Side-chain changes in a minibinder designed against a Bosea recombinase-domain protein

The starting design was a helical minibinder of 93 residues, modelled against a resolvase/invertase-type recombinase catalytic domain-containing protein from Bosea.

Target sequence, possibly a single domain of the protein: MTVYQVKAFTRTSKENKRAASAAEALRLFREMQTGSGVTSCAVFQKGVLVSQSELERAANREQNLRA

Starting design: SNLSREERRELERLIKRMSRGRPFPEEAKKSEELKRTWRRVVENPTEETLEELARTVIKYMPPEFREEFEKLSRRARIEAVRLLSFILDDFFS

Computed backbone of the complex, before any changes:
């Protein structure tokens, strides 16, 4: 089930990537933030904006459950 | 972008609230002006197209969100509109 969408603007385009987990979404978010020419980046879950701190907490919960 | 930490928090709080609620009324789906300005951002996301969309979304934004949106600095409003365009993708889909 697709859980997160990671969206970004560059100077000339909009990008949207899907992530099945908070950990994947966080990785993509950080990766896009460091990309050349990226002017903004955001994560949505079920259409609702998710802050980086919320995403970090969700990723930690995912990691703990796998133990 | 060049936004202060507080400016970013303000715009993100606003966009999160809008994304949770009903950011635009049903009559906005019929607005050719809103569709046109949104489509121009999708095709060519420049400051110019984003400013045009900013002026248009204000017309359809519920009063409580409009008041907060208008208090944002110009730079923060442009960033907020970038995020709103993602919401409009779903709204028009």
């Amino acid at each position: 089930m697709t859980v997160y969408q990671v969206k970004a603007f560059t100077r000339t385009s909009k990008e949207n990537k899907r992530a099945a987990s908070a950990a994947e979404a966080l990785r993509l978010f950080r990766e896009m933030q460091t990309g050349s020419g990226v002017t903004s980046c955001a994560v949505f879950q079920k259409g609702v904006l998710v802050s980086q701190s919320e995403l970090e907490r969700a990723a930690n919960r995912e990691q703990n459950l796998r133990a | 972008s060049n936004l202060s930490r507080e400016e970013r928090r303000e715009l993100e709080r606003l966009i999160k609230r809008m994304s949770r609620g009903r950011p635009f009324p049903e009559e906005a789906k019929k607005s050719e002006e809103l569709k046109r300005t949104w489509r121009r951002v999708v095709e060519n996301p420049t400051e110019e197209t984003l400013e045009e969309l900013a002026r248009t979304v204000i017309k359809y934004m519920p009063p409580e969100f409009r008041e907060e949106f208008e208090k944002l600095s110009r730079r923060a409003r442009i960033e907020a509109v970038r995020l709103l365009s993602f919401i409009l993708d779903d709204f028009f889909s």

The binder rested on two patches. Its first helix laid Glu12, Ile15, Lys16, Ser19 and Arg20 against the target loop bearing Val48 and Leu49, with Lys16 forming a salt bridge to target Glu54. Its sixth helix set Phe86 on the target strands around Phe9 and Phe44, and paired Asp89 with target Lys14. Binder Val41, Pro45 and Arg82 also met target Phe9.

All structures and changes in binding were computed predictions, and none was measured in the laboratory. Each round mutated the running best, initially the starting design.

Round 1. The Phe86Arg/Asp90Tyr variant's predicted grip on the target was far looser than before. It could not be placed reliably, so its contacts were unknown. Putting a charge where the binder's ring had lain among target Ala8, Phe9 and Phe44 was a plausible cause, although the two mutations were not separated.

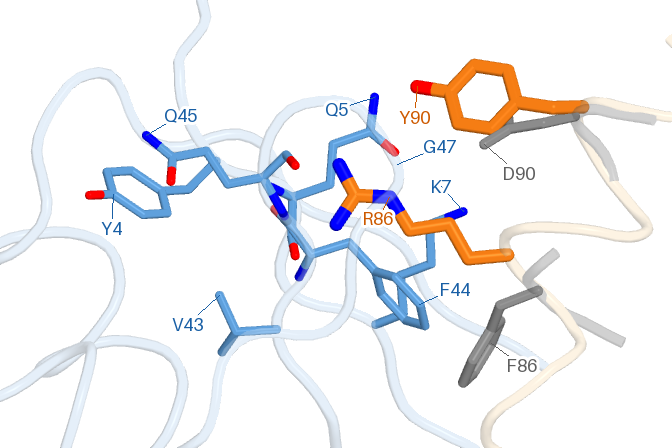
Phe86Arg and Asp90Tyr laid onto the earlier pose near target Lys7 and Phe44, with old side chains gray, new ones orange and target residues blue. Dashes in these pictures mark polar contacts in a single prediction; the description keeps to bonds found in a majority of the models.

Round 2. For the Lys16Arg/Ser19Ala/Glu79Asp/Ser85Thr variant, the computed strength of binding shrank greatly. Binder Arg16 retained the salt bridge to target Glu54, but Ala19, lacking a hydroxyl, lost the hydrogen bond to the target's Leu49 backbone, along with packing against Val48. Binder positions 79 and 85 made little contact before or after. The whole binder also shifted, making blame hard to assign.

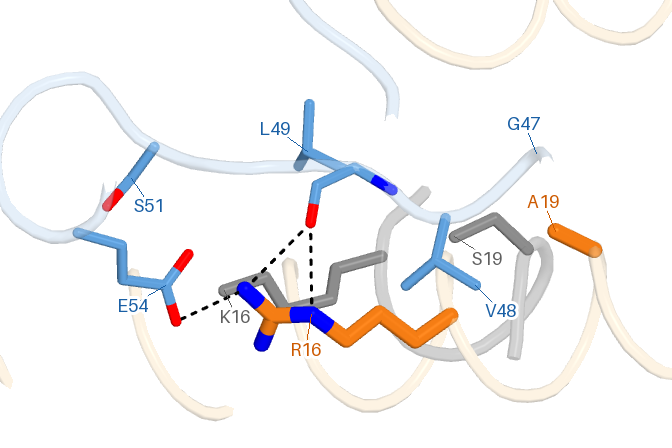
Lys16Arg and Ser19Ala beside target Val48, Leu49 and Glu54.

Round 3. Glu68Asp was predicted to leave the binder better able to bind the target, and was carried forward. Neither side chain at this fifth-helix position held a target contact, so no direct interaction explained the gain. In the new model, binder Phe86 also reached target Ser40, Cys41 and Ala42, while leaving Lys14.

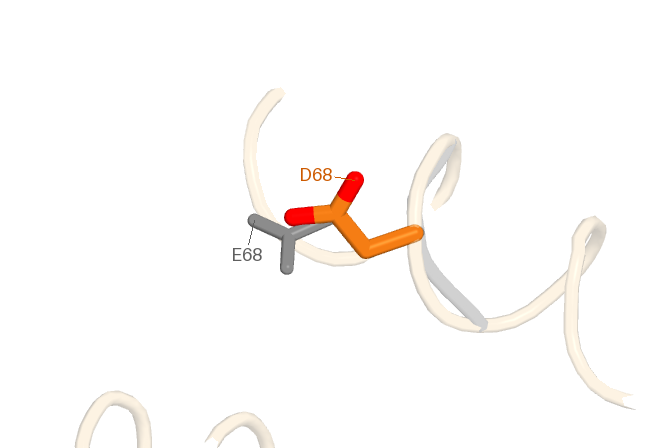
Glu68Asp, with the old binder laid onto the new pose and no target residue near enough to draw.

Round 4. Engineered into the running best, Val42Thr, Val57Ile, Glu70Leu and Ser85Thr roughly preserved modelled binding, and were not retained. In the third helix, Thr42 gained a hydrogen bond to target Lys14 but gave up contact with target Phe9, against which binder Thr85 now rested. These effects may have cancelled; the other two positions lay off the interface.

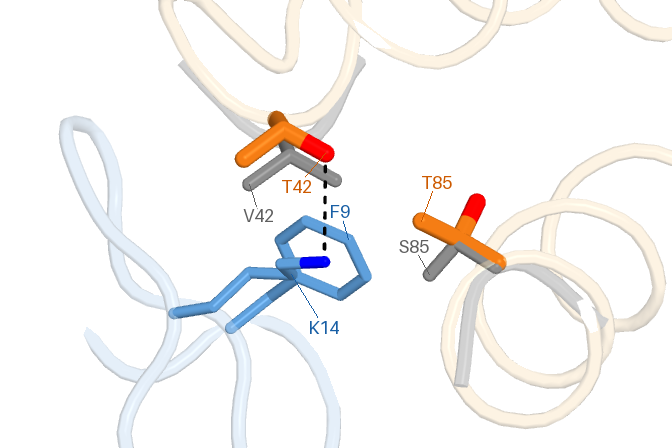
Val42Thr and Ser85Thr near target Phe9 and Lys14, with the old binder laid onto the new pose.

Round 5. Phe86Met, within the binding region, disfavored predicted binding. Methionine still met target Lys7, Ala8, Phe9 and Phe44, and added a backbone hydrogen bond to Lys7, but no longer covered Ser40, Cys41 or Ala42. Despite new contacts from binder Ile87 and Asp89, a flexible chain seemed a poor substitute for a broad, flat ring.

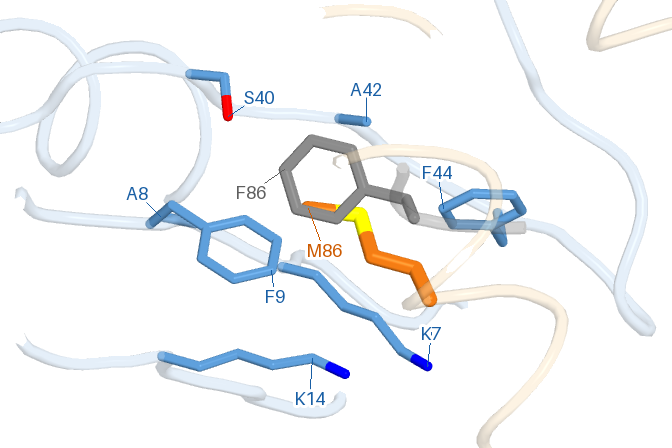
Phe86Met among target Lys7, Phe9, Ser40, Ala42 and Phe44.

Round 6. The Asp90Glu variant's modelled grip was looser than before. This sixth-helix residue had only grazed target Lys7, and the longer glutamate grazed Gln5 as well. Such marginal contacts did not account for the loss.

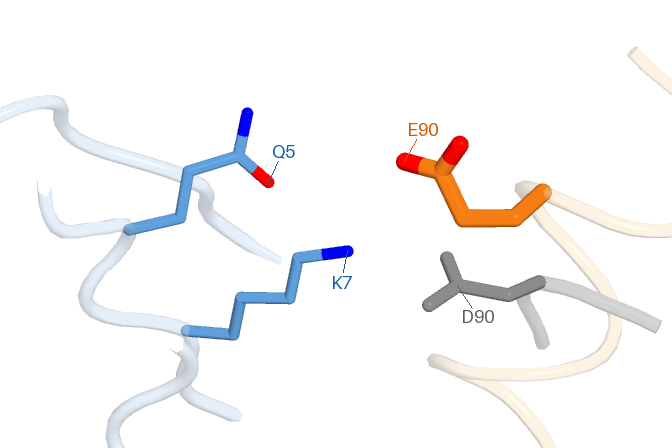
Asp90Glu near target Gln5 and Lys7.

Round 7. For the Ser19Asp/Arg82Lys/Phe86Tyr/Asp89Met variant, the expected strength of binding fell sharply, and no dependable arrangement emerged. All four original residues had engaged the target. Methionine could not form a salt bridge with target Lys14, aspartate put a charge where serine had met target Val48, and tyrosine added a hydroxyl to a closely surrounded ring. Any of these might have contributed.

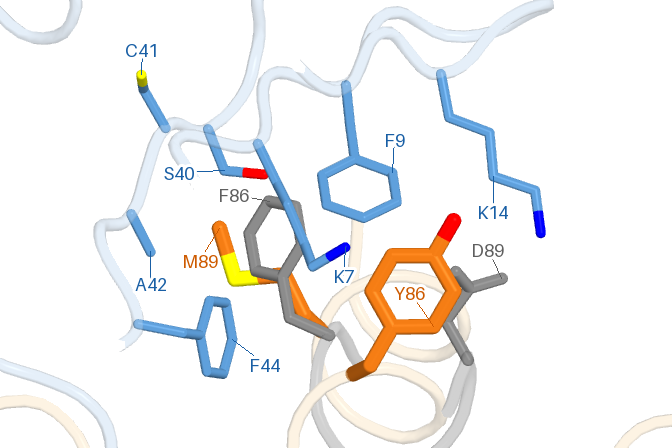
Phe86Tyr and Asp89Met with target Phe9, Lys14 and Phe44.

Round 8. Trp38Phe and Phe92Leu were predicted to leave the binder better able to bind, and both joined the running best. The smaller ring at position 38, in the third helix, just brushed target Phe9, whereas tryptophan had made no lasting contact. Binder position 92 stayed off the interface. An adjustment of the binder's own packing was possible, but the contacts explained little.

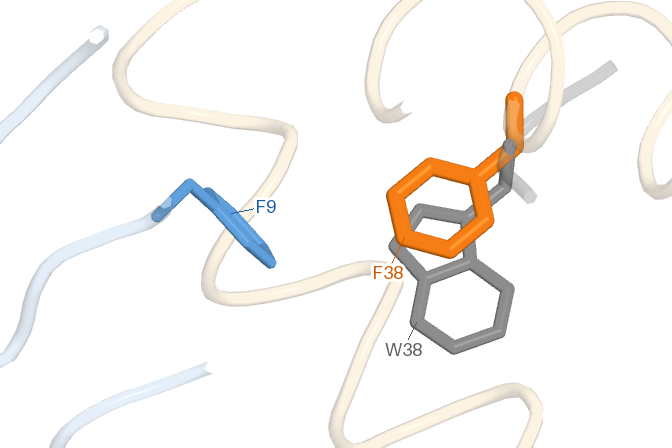
Trp38Phe beside target Phe9.

Round 9. Introduced together, Lys16Phe, Ser19Thr, Phe38Ile and Asp89Glu greatly loosened computed binding, leaving the binder's placement uncertain. In the running best, Lys16 had both paired with target Glu54 and hydrogen-bonded to the target's Leu49 backbone. A phenylalanine side chain could do neither, which perhaps explained part of the loss.

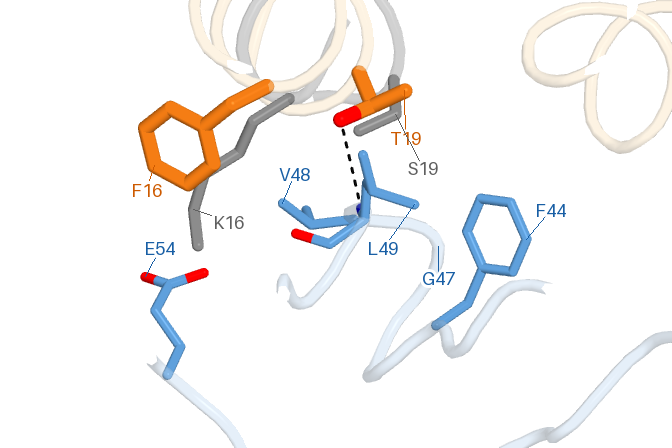
Ser19Thr and Lys16Phe with target Val48, Leu49 and Glu54.

Round 10. Lys16Arg alone, within the binding region, disfavored modelled binding. Arginine still lay against target Val48 but lost the bonds to Leu49 and Glu54. It had made both in the shifted pose of round 2, so the bulkier guanidinium group apparently could form them but fitted the present arrangement less well than lysine's compact amine.

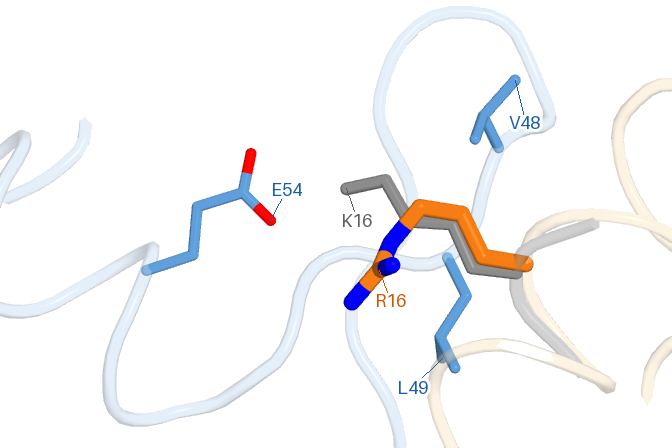
Lys16Arg beside target Val48, Leu49 and Glu54.

Round 11. The Arg22Glu variant's predicted grip was essentially no tighter or looser than before, and arginine stayed. This binder loop position had no stable contact with the target in either form, which probably explained why reversing its charge was tolerated.

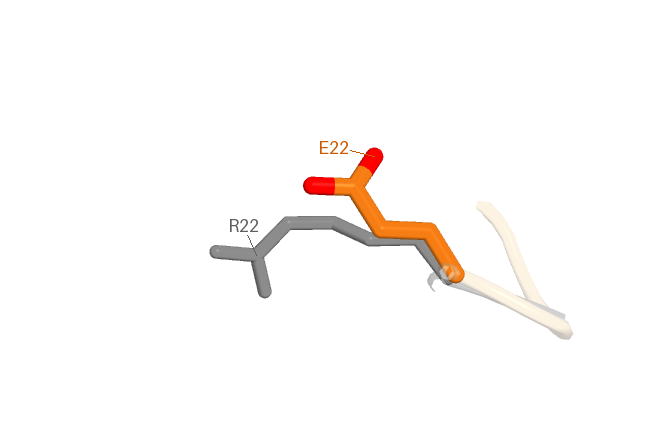
Arg22Glu, with no target residue near enough to draw.

Round 12. For the Arg75Lys variant, the computed strength of binding persisted, and the running best was unchanged. Although it lay on the sixth helix, position 75 engaged the target with neither side chain, and the exchange conserved its charge.

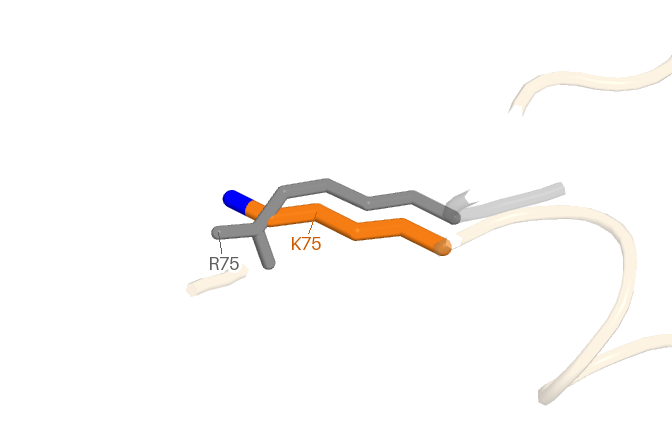
Arg75Lys, with no target residue in drawing range.

Round 13. Glu12Ile and Glu32Lys were expected to leave the binder about as able to bind, and were set aside. Binder Ile12 made a fuller nonpolar contact with target Leu49 than glutamate had, but binder Lys16 lost its packing against target Val48, possibly offsetting it. Position 32, in the third helix, remained out of contact.

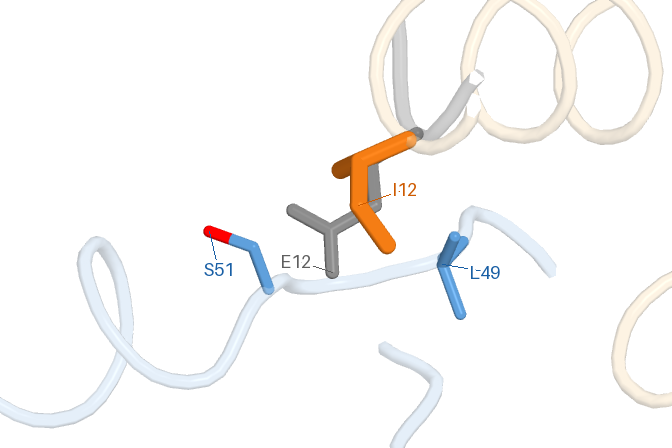
Glu12Ile near target Leu49 and Ser51.

Round 14. Engineered into the running best, Thr49Asn and Ser85Ala preserved predicted binding, and were not kept. Binder Ala85 settled against target Phe9, which serine had only skimmed, while binder position 49 stayed clear of the target. As in round 4, a small side chain meeting that ring brought no evident net gain.

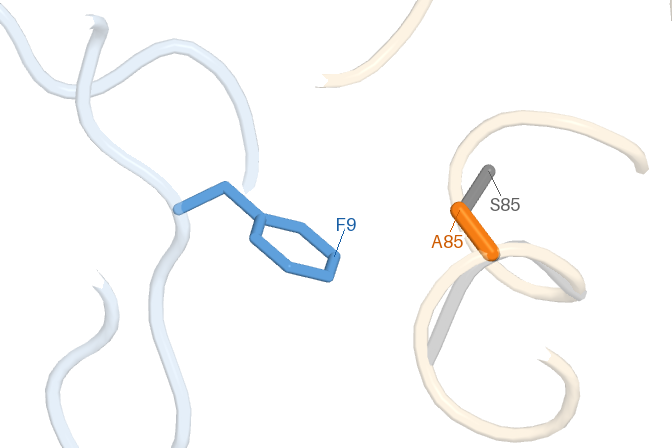
Ser85Ala beside target Phe9.

Round 15. Glu12Tyr, Lys16Leu, Arg20Met and Asp89Glu, all within the binding region, strongly disfavored computed binding. Binder Tyr12 gained packing against target Leu49 and Ser51, Met20 still met target Val48, and Glu89 kept the salt bridge to target Lys14 but left Phe9. Binder Leu16 lost both of lysine's polar bonds and scarcely reached the loop, making it the likeliest cause, though it was not tested alone.

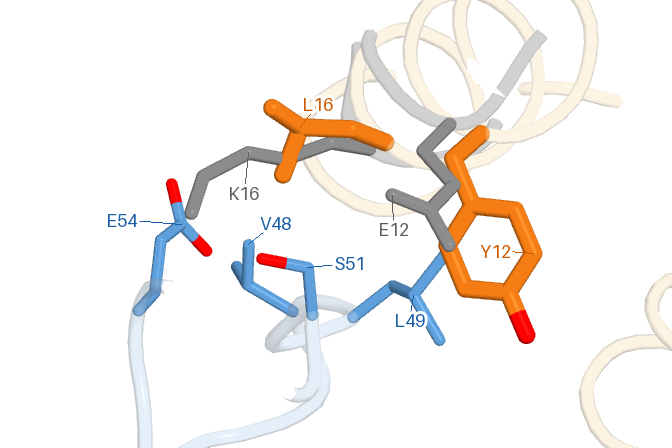
Lys16Leu and Glu12Tyr with target Val48, Leu49, Ser51 and Glu54.

Round 16. The Arg20Val/Asp89Ser variant's modelled grip was far looser than before, and no trustworthy pose was found. Binder Arg20 had lain against target Val48, and binder Asp89 against target Phe9 and Lys14. Shortening the first and removing the second's charge may have weakened both patches at once.

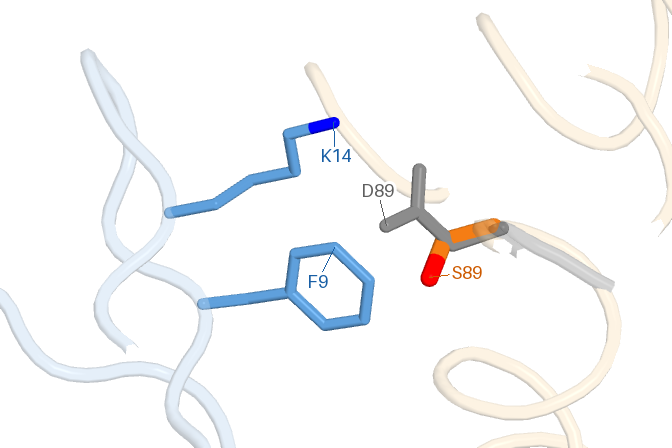
Asp89Ser laid onto the earlier pose near target Phe9 and Lys14.

Round 17. For the Glu12Ile/Glu32Lys/Arg82Lys/Ser85Leu variant, the predicted strength of binding grew, and all four mutations were kept. Binder Lys82 made a backbone hydrogen bond to target Ser40, where arginine had only grazed Thr39, and binder Leu85 brought a larger nonpolar surface against target Phe9. Binder Pro45 gained contact with target Arg11, while binder Asp89 lost packing against target Lys14 but kept the salt bridge. The first two mutations made little or no contact and had been neutral in round 13, suggesting that the gain came from one or both of the sixth-helix changes.

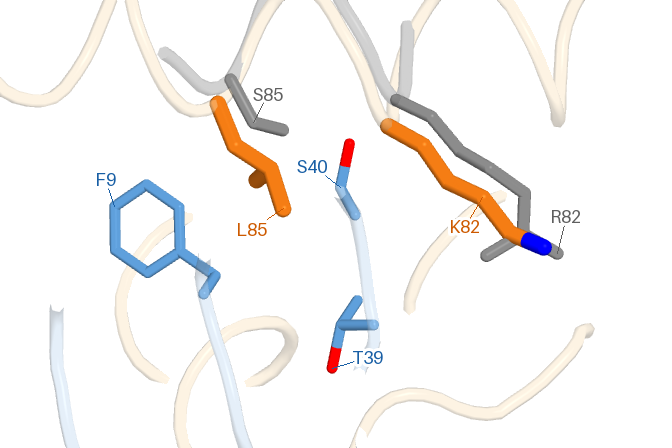
Arg82Lys and Ser85Leu near target Phe9, Thr39 and Ser40.

The round 17 design was the best overall, with a confidently modelled interface and predicted binding far better than at the start. It carried Glu12Ile, Glu32Lys, Trp38Phe, Glu68Asp, Arg82Lys, Ser85Leu and Phe92Leu.

Final design: SNLSREERRELIRLIKRMSRGRPFPEEAKKSKELKRTFRRVVENPTEETLEELARTVIKYMPPEFREDFEKLSRRARIEAVKLLLFILDDFLS

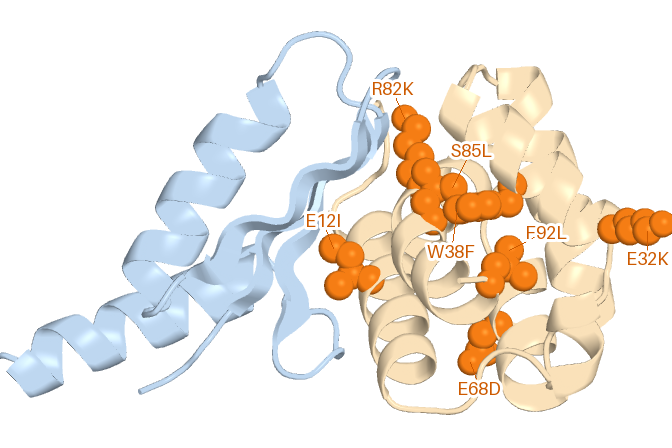
The final complex, with the target pale blue, the binder pale orange and side chains that differ from the start as orange spheres.

The predictions favored a binder that held both patches. On the target strands, they favored phenylalanine at binder position 86 and aspartate at 89 opposite target Lys14, probably helped by leucine at 85, lysine at 82 or both. At the target loop, they favored binder Lys16 and Ser19 as hydrogen-bond donors to the backbone, with the lysine also pairing with target Glu54 and binder Ile15 and Arg20 packing alongside. Binder Asp68 and the Phe38/Leu92 pair were favored for reasons the contacts left unclear. The changes to avoid were even conservative ones such as Lys16Arg, Phe86Met and Asp90Glu and, with less certainty because they were never isolated, replacements of binder Ser19, Arg20 or Asp89.